Swapping residues in a minibinder against a bacterial acetyltransferase, step by step

The target is a putative acetyltransferase from Bacilli (the sequence may be one domain of it).
Target sequence: MIKKLENMDSELIEKISYIWLNSNLDAHDFIKRDYWVDNFTKVKTMFPDSTIYVYYADNQIVGFAGLYEQYIAGIFIIENYRNKGIGRLILERLKKDYNALNLHVYEKNQGAMRFYTKHHFEIRSKEFEAETQEYEYFMEWHSH
Starting binder sequence: MKKSYITQKEYKKIKKELKKKIGKNKKLYDKALRALQRMIRDFGVPYGEDILAVVLKKIGIPQ

A model of the two together, with the target as the first chain:
Amino acid sequence: MIKKLENMDSELIEKISYIWLNSNLDAHDFIKRDYWVDNFTKVKTMFPDSTIYVYYADNQIVGFAGLYEQYIAGIFIIENYRNKGIGRLILERLKKDYNALNLHVYEKNQGAMRFYTKHHFEIRSKEFEAETQEYEYFMEWHSH
Amino acid sequence: MKKSYITQKEYKKIKKELKKKIGKNKKLYDKALRALQRMIRDFGVPYGEDILAVVLKKIGIPQ
């Protein structure tokens, strides 16, 4: 079940913060772990003002998406629930609520590259991120 | 403890200010906007600094 959150208590914020951390560590082994760990506390302070969609399964949160306007900051799914179509279901819900979506994906994150390409996102630019020393693609989807 | 992130209201305001300041140069504006988005994704905006100045510095524009 996908729910757009109206409010977040501290317990919920804590849960999605760890999903954010573990998912980024899993997906980005080409980036130093300290990059994600050092940002962990900052992430918690941002969630109350972000647009958050959560996916519930088996009486727990197993994934979420965070957005600023139409920008997807990320879609994150816990390890045991990956590759089961949950990312697709979250993205389909976002496409119902938005007429355009955009995001960045690291070039070396081939799984995410394949996923967003499959779901009709198109590459608009290739960009260098100095903080991680890695290349990223800026990708967009439009409903029309 | 002060916030180290950009709110959605601040994001809208900063986009408007970027367009006003450098919008005549579309390539530069797009570069700045993409940098702002990556900062939002990674939550790396320094507390206590002018967010607009931080973005322009990140793409090599002096204030």
Nobody measured binding here; every structure and every outcome below was computed by a structure prediction model.

The first step put Q8N and D42N into the binder, and compared with the current lead (the starting design) they were predicted to produce looser binding. Q8, in the binder's first helix, had used its side chain to hydrogen-bond T51 and the backbones of D49 and E69 on the target, while lying against Y68. N8 kept only the D49 bond and the Y68 contact. In the loop after helix 2, N42 still bonded target Y35 and added E129, but lost D42's backbone bond to N39. Asparagine's shorter side chain probably reached less at position 8, though the two mutations weren't separated. The lead stayed unchanged.

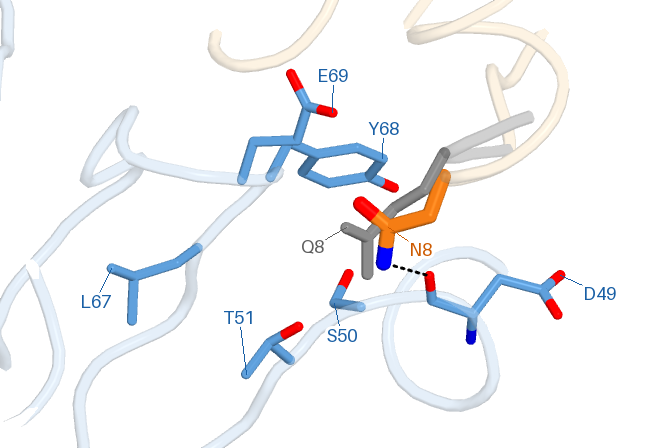
Close-up of Q8N, with the old side chain gray, the new one orange and target residues D49, S50, T51, L67, Y68 and E69 blue. Each close-up shows one of several predicted models, with close polar atoms joined by dashes; the discussion ignores those that don't recur across predictions.

Next, the R41E, F43L variant was set against the current lead, and its predicted binding was far inferior. R41, in helix 2, had lain against target A73 and paired with E136. F43, in the loop just after, had sat on K42, V43 and M46. The model gave no trustworthy placement for the variant, so its new contacts can't be read. A plausible reason is charge: E41 would have put a negative side chain where R41 had met a negative E136. Neither mutation was kept.

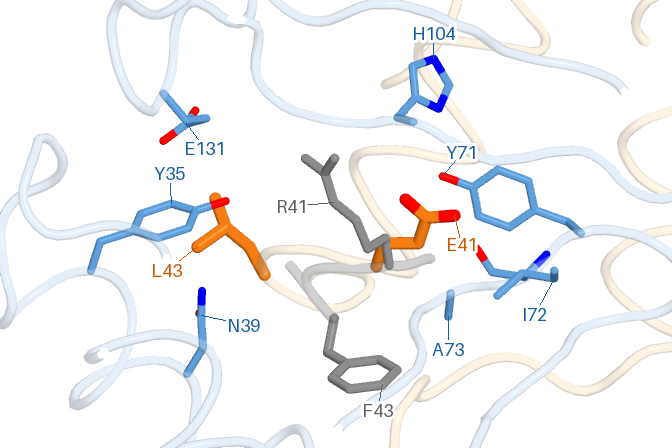
Close-up of R41E and F43L, laid onto the earlier design's pose, with target residues Y35, N39, Y71, I72, A73, H104 and E131.

With K15L and I40L present, the binder's hold on the target was predicted to loosen greatly. K15, in helix 1, had formed a salt bridge with target E69, and I40, in helix 2, had rested on Y68. Again the pose was too uncertain to compare contacts. Leucine can't pair with E69, which may be part of it, but the share due to I40L is unknown. The starting design remained in front.

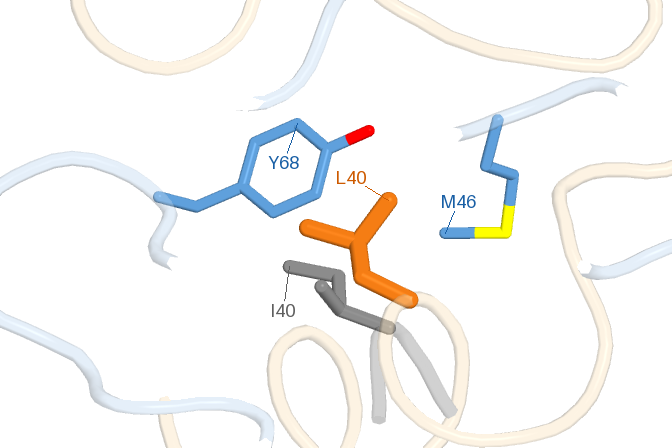
Close-up of I40L, with target residues M46 and Y68.

The fourth step tried M1D and Q37G, and against the current lead they were predicted to give equivalent binding. Residue 1 had no steady target contact before or after. In helix 2, Q37 had touched target Y71 and bonded it through its own backbone; G37 kept that backbone bond and lost the side-chain contact. Since a backbone bond doesn't need a particular side chain, that may be why so little changed. Neither mutation was carried forward.

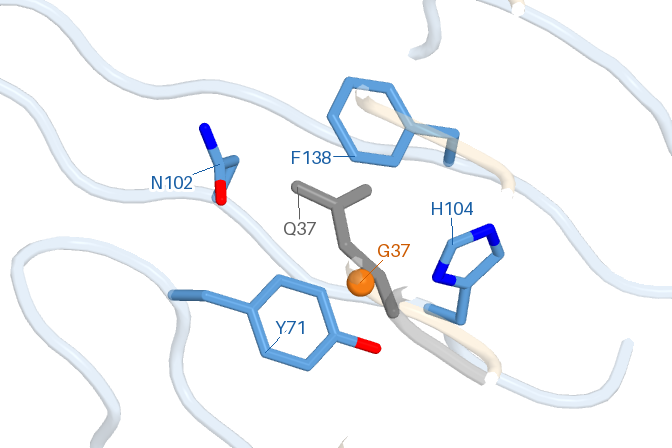
Close-up of Q37G, with target residues Y71, N102, H104 and F138.

The I6M, R38L variant was then set against the current lead, and its binding was predicted to be far inferior. I6, in the N-terminal loop, had made a backbone hydrogen bond to target Y68. R38, in helix 2, had lain along H104 and formed salt bridges with E127 and E129. No reliable pose came back. Leucine has no charge to offer those two glutamates, a likely contributor, but I6M changed at the same time. The lead was kept.

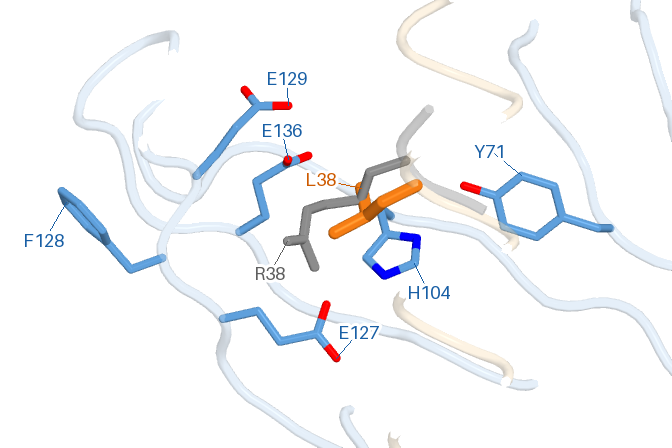
Close-up of R38L, with target residues Y71, H104, E127, F128, E129 and E136.

With Y5F and F43K in place, the binder's hold was predicted to stay about the same. F5, in the N-terminal loop, lost the side-chain bond to the backbone of target T45 but still covered T45 and M46, and reached D49. K43 gave up K42, V43 and M46 for Y35, N39 and E131, with a salt bridge to E131. That new charge pair may have offset the lost greasy contact. The starting design was still the one to build on.

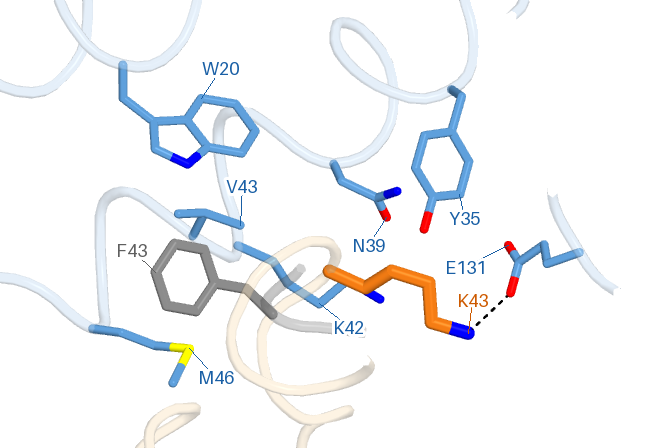
Close-up of F43K, with target residues W20, Y35, N39, K42, V43, M46 and E131.

Y5R and Q37Y came next, and compared with the current lead they were predicted to produce much tighter binding. R5 kept Y5's contacts with target T45 and M46 and added a salt bridge to D49. Y37 stayed on Y71, spread onto F138 and hydrogen-bonded Q70. Elsewhere, binder K3 now paired with E131. Added charge pairing and a larger aromatic surface fit the gain, but the pair can't be split. Both mutations went into the new lead.

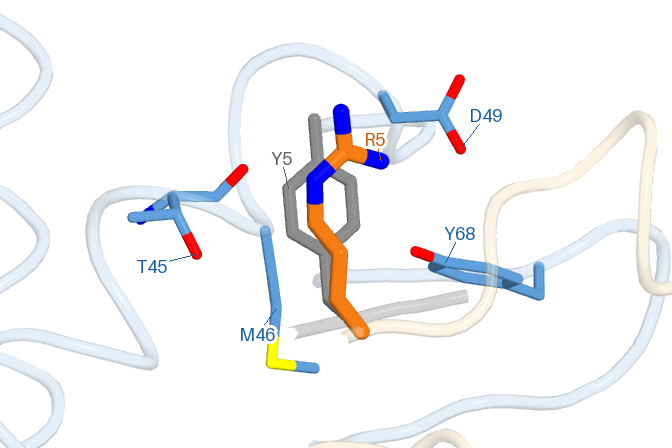
Close-up of Y5R, with target residues T45, M46, D49 and Y68.

The K3G, Y37V, F43Q variant was set against this new lead, and its binding was predicted to be far inferior. G3 lost the salt bridge to target E131. V37 kept Y71 but dropped Q70 and F138. F43 had by now touched W20, Y35, N39, K42, V43 and M46; Q43 kept only Y35, which it also hydrogen-bonded, and N39. All three sites lost contact, probably because each side chain was smaller or less greasy, and no single one can be blamed. The lead held its place.

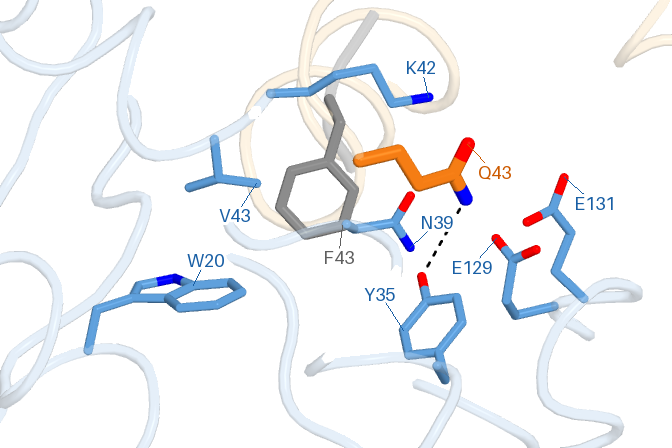
Close-up of F43Q, with target residues W20, Y35, N39, K42, V43, E129 and E131.

With R5Q and R41A present, the binder's hold on the target was predicted to loosen greatly. Q5 touched only target M46, losing T45 and the salt bridge to D49. A41 was left with a glancing contact to Y71, where R41 had covered A73 and paired with E136. Two positive charges facing acidic target residues had gone, which probably hurt. Neither mutation was kept.

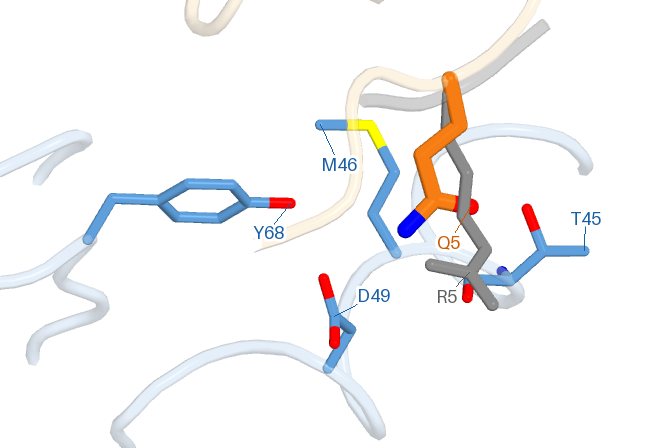
Close-up of R5Q, with target residues T45, M46, D49 and Y68.

Y11F and Y37E followed, and against the current lead they were predicted to give much looser binding. In helix 1, F11 still lay on target E69 and added Y68, but without a hydroxyl it could not keep Y11's hydrogen bond to E69. E37 held on to Y71 and bonded N102, while losing Q70 and F138. Swapping an aromatic ring for a charged chain at 37 was a likely cost, though Y11F may have added to it. The lead didn't change.

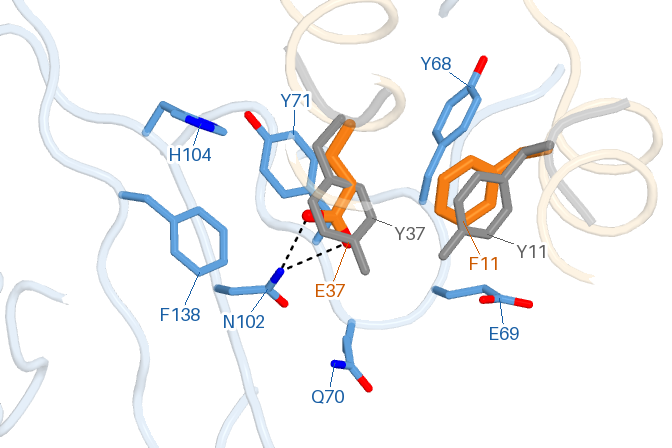
Close-up of Y37E and Y11F, with target residues Y68, E69, Q70, Y71, N102, H104 and F138.

The R38K, R41Q variant was compared with the current lead, and its binding was predicted to be far inferior. K38 still sat on target H104 and E129 and paired with E129 and E136, but lost E127. Q41 made only slight contacts and no longer paired with E136. The missing charge at 41 is the simplest explanation, yet K38 changed too. Both arginines stayed.

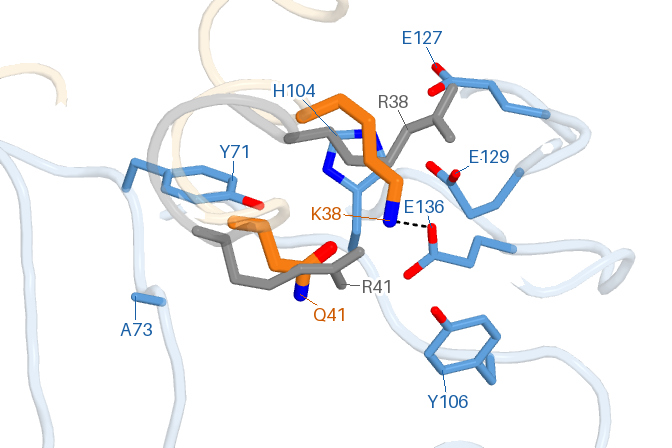
Close-up of R38K and R41Q, with target residues Y71, A73, H104, Y106, E127, E129 and E136.

With R5P and E10Q present, the binder's hold on the target was predicted to tighten. That isn't obvious from the contacts: P5 lost R5's bond to the backbone of target T45 and its salt bridge to D49, and simply rested on K42 and M46. Residue 10, in helix 1, had no steady target contact either way. Proline's stiffness may suit this loop, but the contacts don't show it. Both mutations were carried forward.

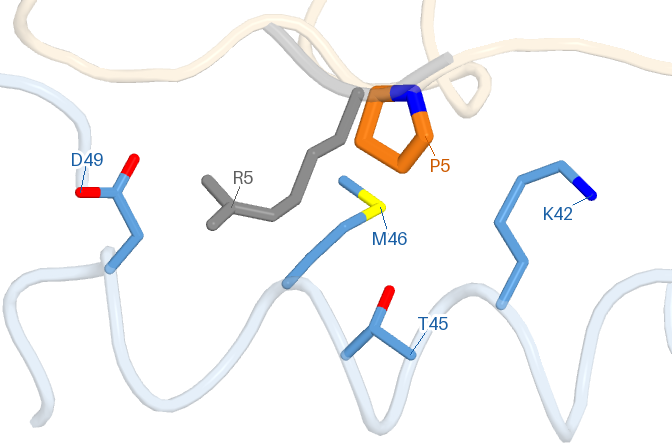
Close-up of R5P, with target residues K42, T45, M46 and D49.

K13E, I14T and I40V were then added together, and compared with the current lead they were predicted to produce tighter binding. Residues 13 and 14, in helix 1, touched nothing steadily on the target before or after. V40 kept I40's contact with Y68, as a similar, slightly smaller greasy side chain might. Binder K12 gained contact with E69 while Y11 lost its hydrogen bond there, so the contacts don't really explain the gain. All three mutations joined the lead.

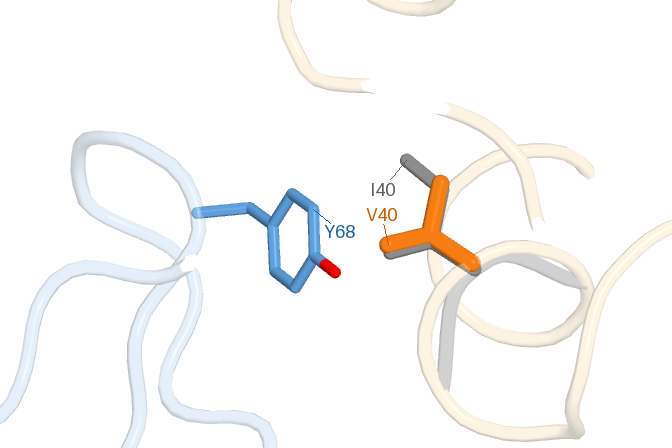
Close-up of I40V, with target residue Y68.

The K3Y, Q8S variant was set against the updated lead, and its binding was predicted to be inferior. K3 had made a backbone bond to target K42 and a salt bridge to E131; Y3 lay on K42 and only hydrogen-bonded E131. S8 kept the backbone bond to D49 but lost the side-chain bond there and the contacts with D49 and Y68. Serine is probably too short for this spot, though Y3 had also given up a charge pair. Neither was kept.

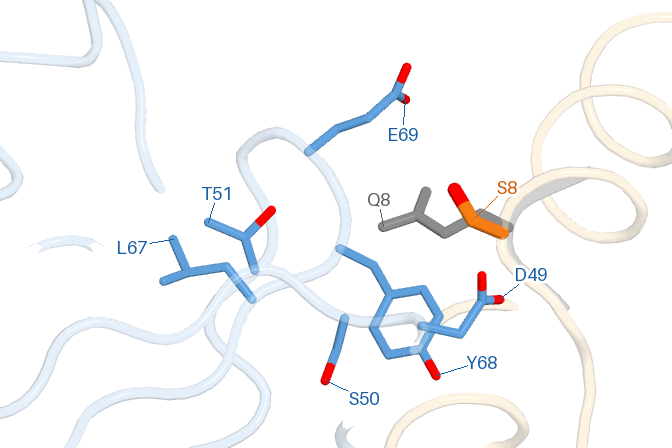
Close-up of Q8S, with target residues D49, S50, T51, L67, Y68 and E69.

With Y11T and R41Q present, the binder's hold was predicted to loosen greatly. In the lead, Y11 lay against target E69, and R41 covered A73 and paired with E136. The pose was too uncertain to say what replaced those contacts. Losing an aromatic ring and a positive charge together is a reasonable suspect, no more. The lead stood.

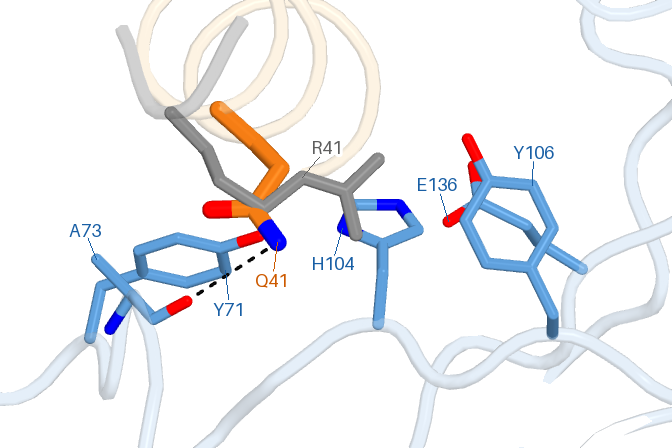
Close-up of R41Q, with target residues Y71, A73, H104, Y106 and E136.

K3W, Y11N and Y37M were tried next, and against the current lead they were predicted to give much looser binding. W3 touched target K42 but lost the backbone bond there and the salt bridge to E131. N11 hydrogen-bonded E69 instead of lying on it. M37 kept Y71 and F138 and added N102, but lost the bond to Q70. The lost polar partners at 3 and 37 may matter more than the contact gained. The lead was unchanged.

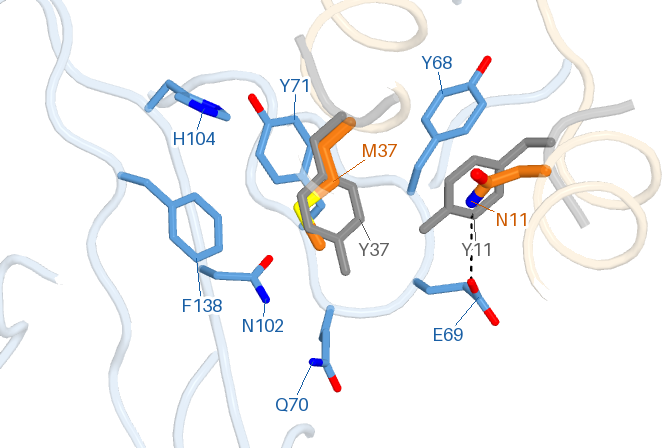
Close-up of Y37M and Y11N, with target residues Y68, E69, Q70, Y71, N102, H104 and F138.

The I6Y, Q8M, F43I variant was compared with the current lead, and its binding was predicted to be far inferior. Position 6 made only fleeting contact before and after. M8 still lay on target Y68 but lost both bonds to D49, as a side chain without hydrogen-bonding groups might. I43 touched K42 alone, where F43 had also reached W20, Y35, N39 and V43. Even unchanged K3 lost its bonds to K42 and E131. None of the three was adopted.

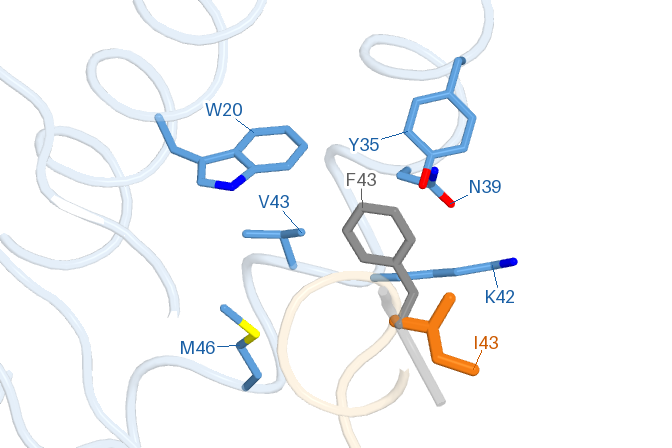
Close-up of F43I, with target residues W20, Y35, N39, K42, V43 and M46.

With Y37F, R38H and F43E present, the binder's hold was predicted to loosen greatly. F37 stayed on target Y71 and F138 and added H104, but lost the bond to Q70. H38 touched H104 and E129 and bonded E136, without R38's salt bridges to E127 and E129. E43 lost all of F43's contacts and sat near E129 and E131, where like charges probably repelled. The three effects can't be separated. The lead was kept.

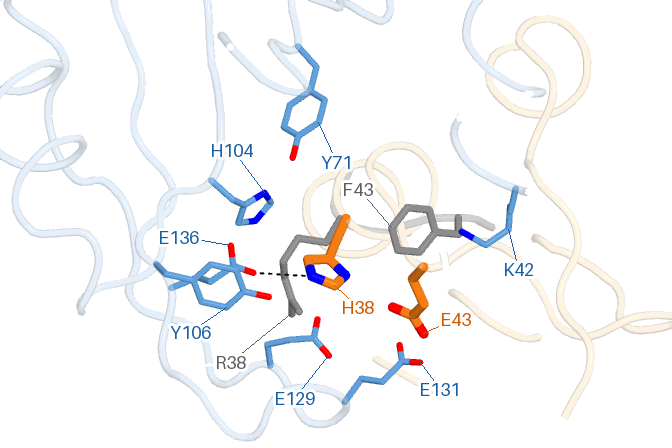
Close-up of R38H and F43E, with target residues K42, Y71, H104, Y106, E129, E131 and E136.

The overall best was therefore the lead from the K13E, I14T, I40V step. It differs from the start by Y5P, E10Q, K13E, I14T, Q37Y and I40V, and was predicted to bind far better.
Final binder sequence: MKKSPITQKQYKETKKELKKKIGKNKKLYDKALRALYRMVRDFGVPYGEDILAVVLKKIGIPQ

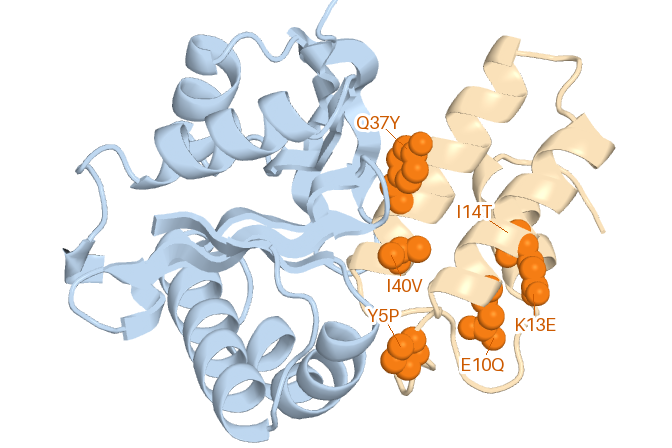
The whole final complex, target pale blue and binder pale orange, with side chains that differ from the start as orange spheres.

So what does this target seem to want? The predictions favor positive charge facing its acidic patch: arginine at binder positions 38 and 41, near target E127, E129 and E136, and lysine at 3 and 15, near E131 and E69. Every replacement at these four sites came out worse, but always alongside another mutation. They also favor tyrosine at 37, which combines ring contact with Y71 and F138 and a bond to Q70; V, E, M and F all came in losing combinations. Phenylalanine at 43 looks best for the W20 to V43 surface, although lysine was tolerated once, in the starting background. Keep glutamine at 8 for D49 and Y68, tyrosine at 11 against E69, and a modest greasy residue such as valine at 40 on Y68. Proline at 5 was favored for reasons the contacts leave open. Avoid acidic side chains at 41 and 43, and be wary of trimming several contact residues at once.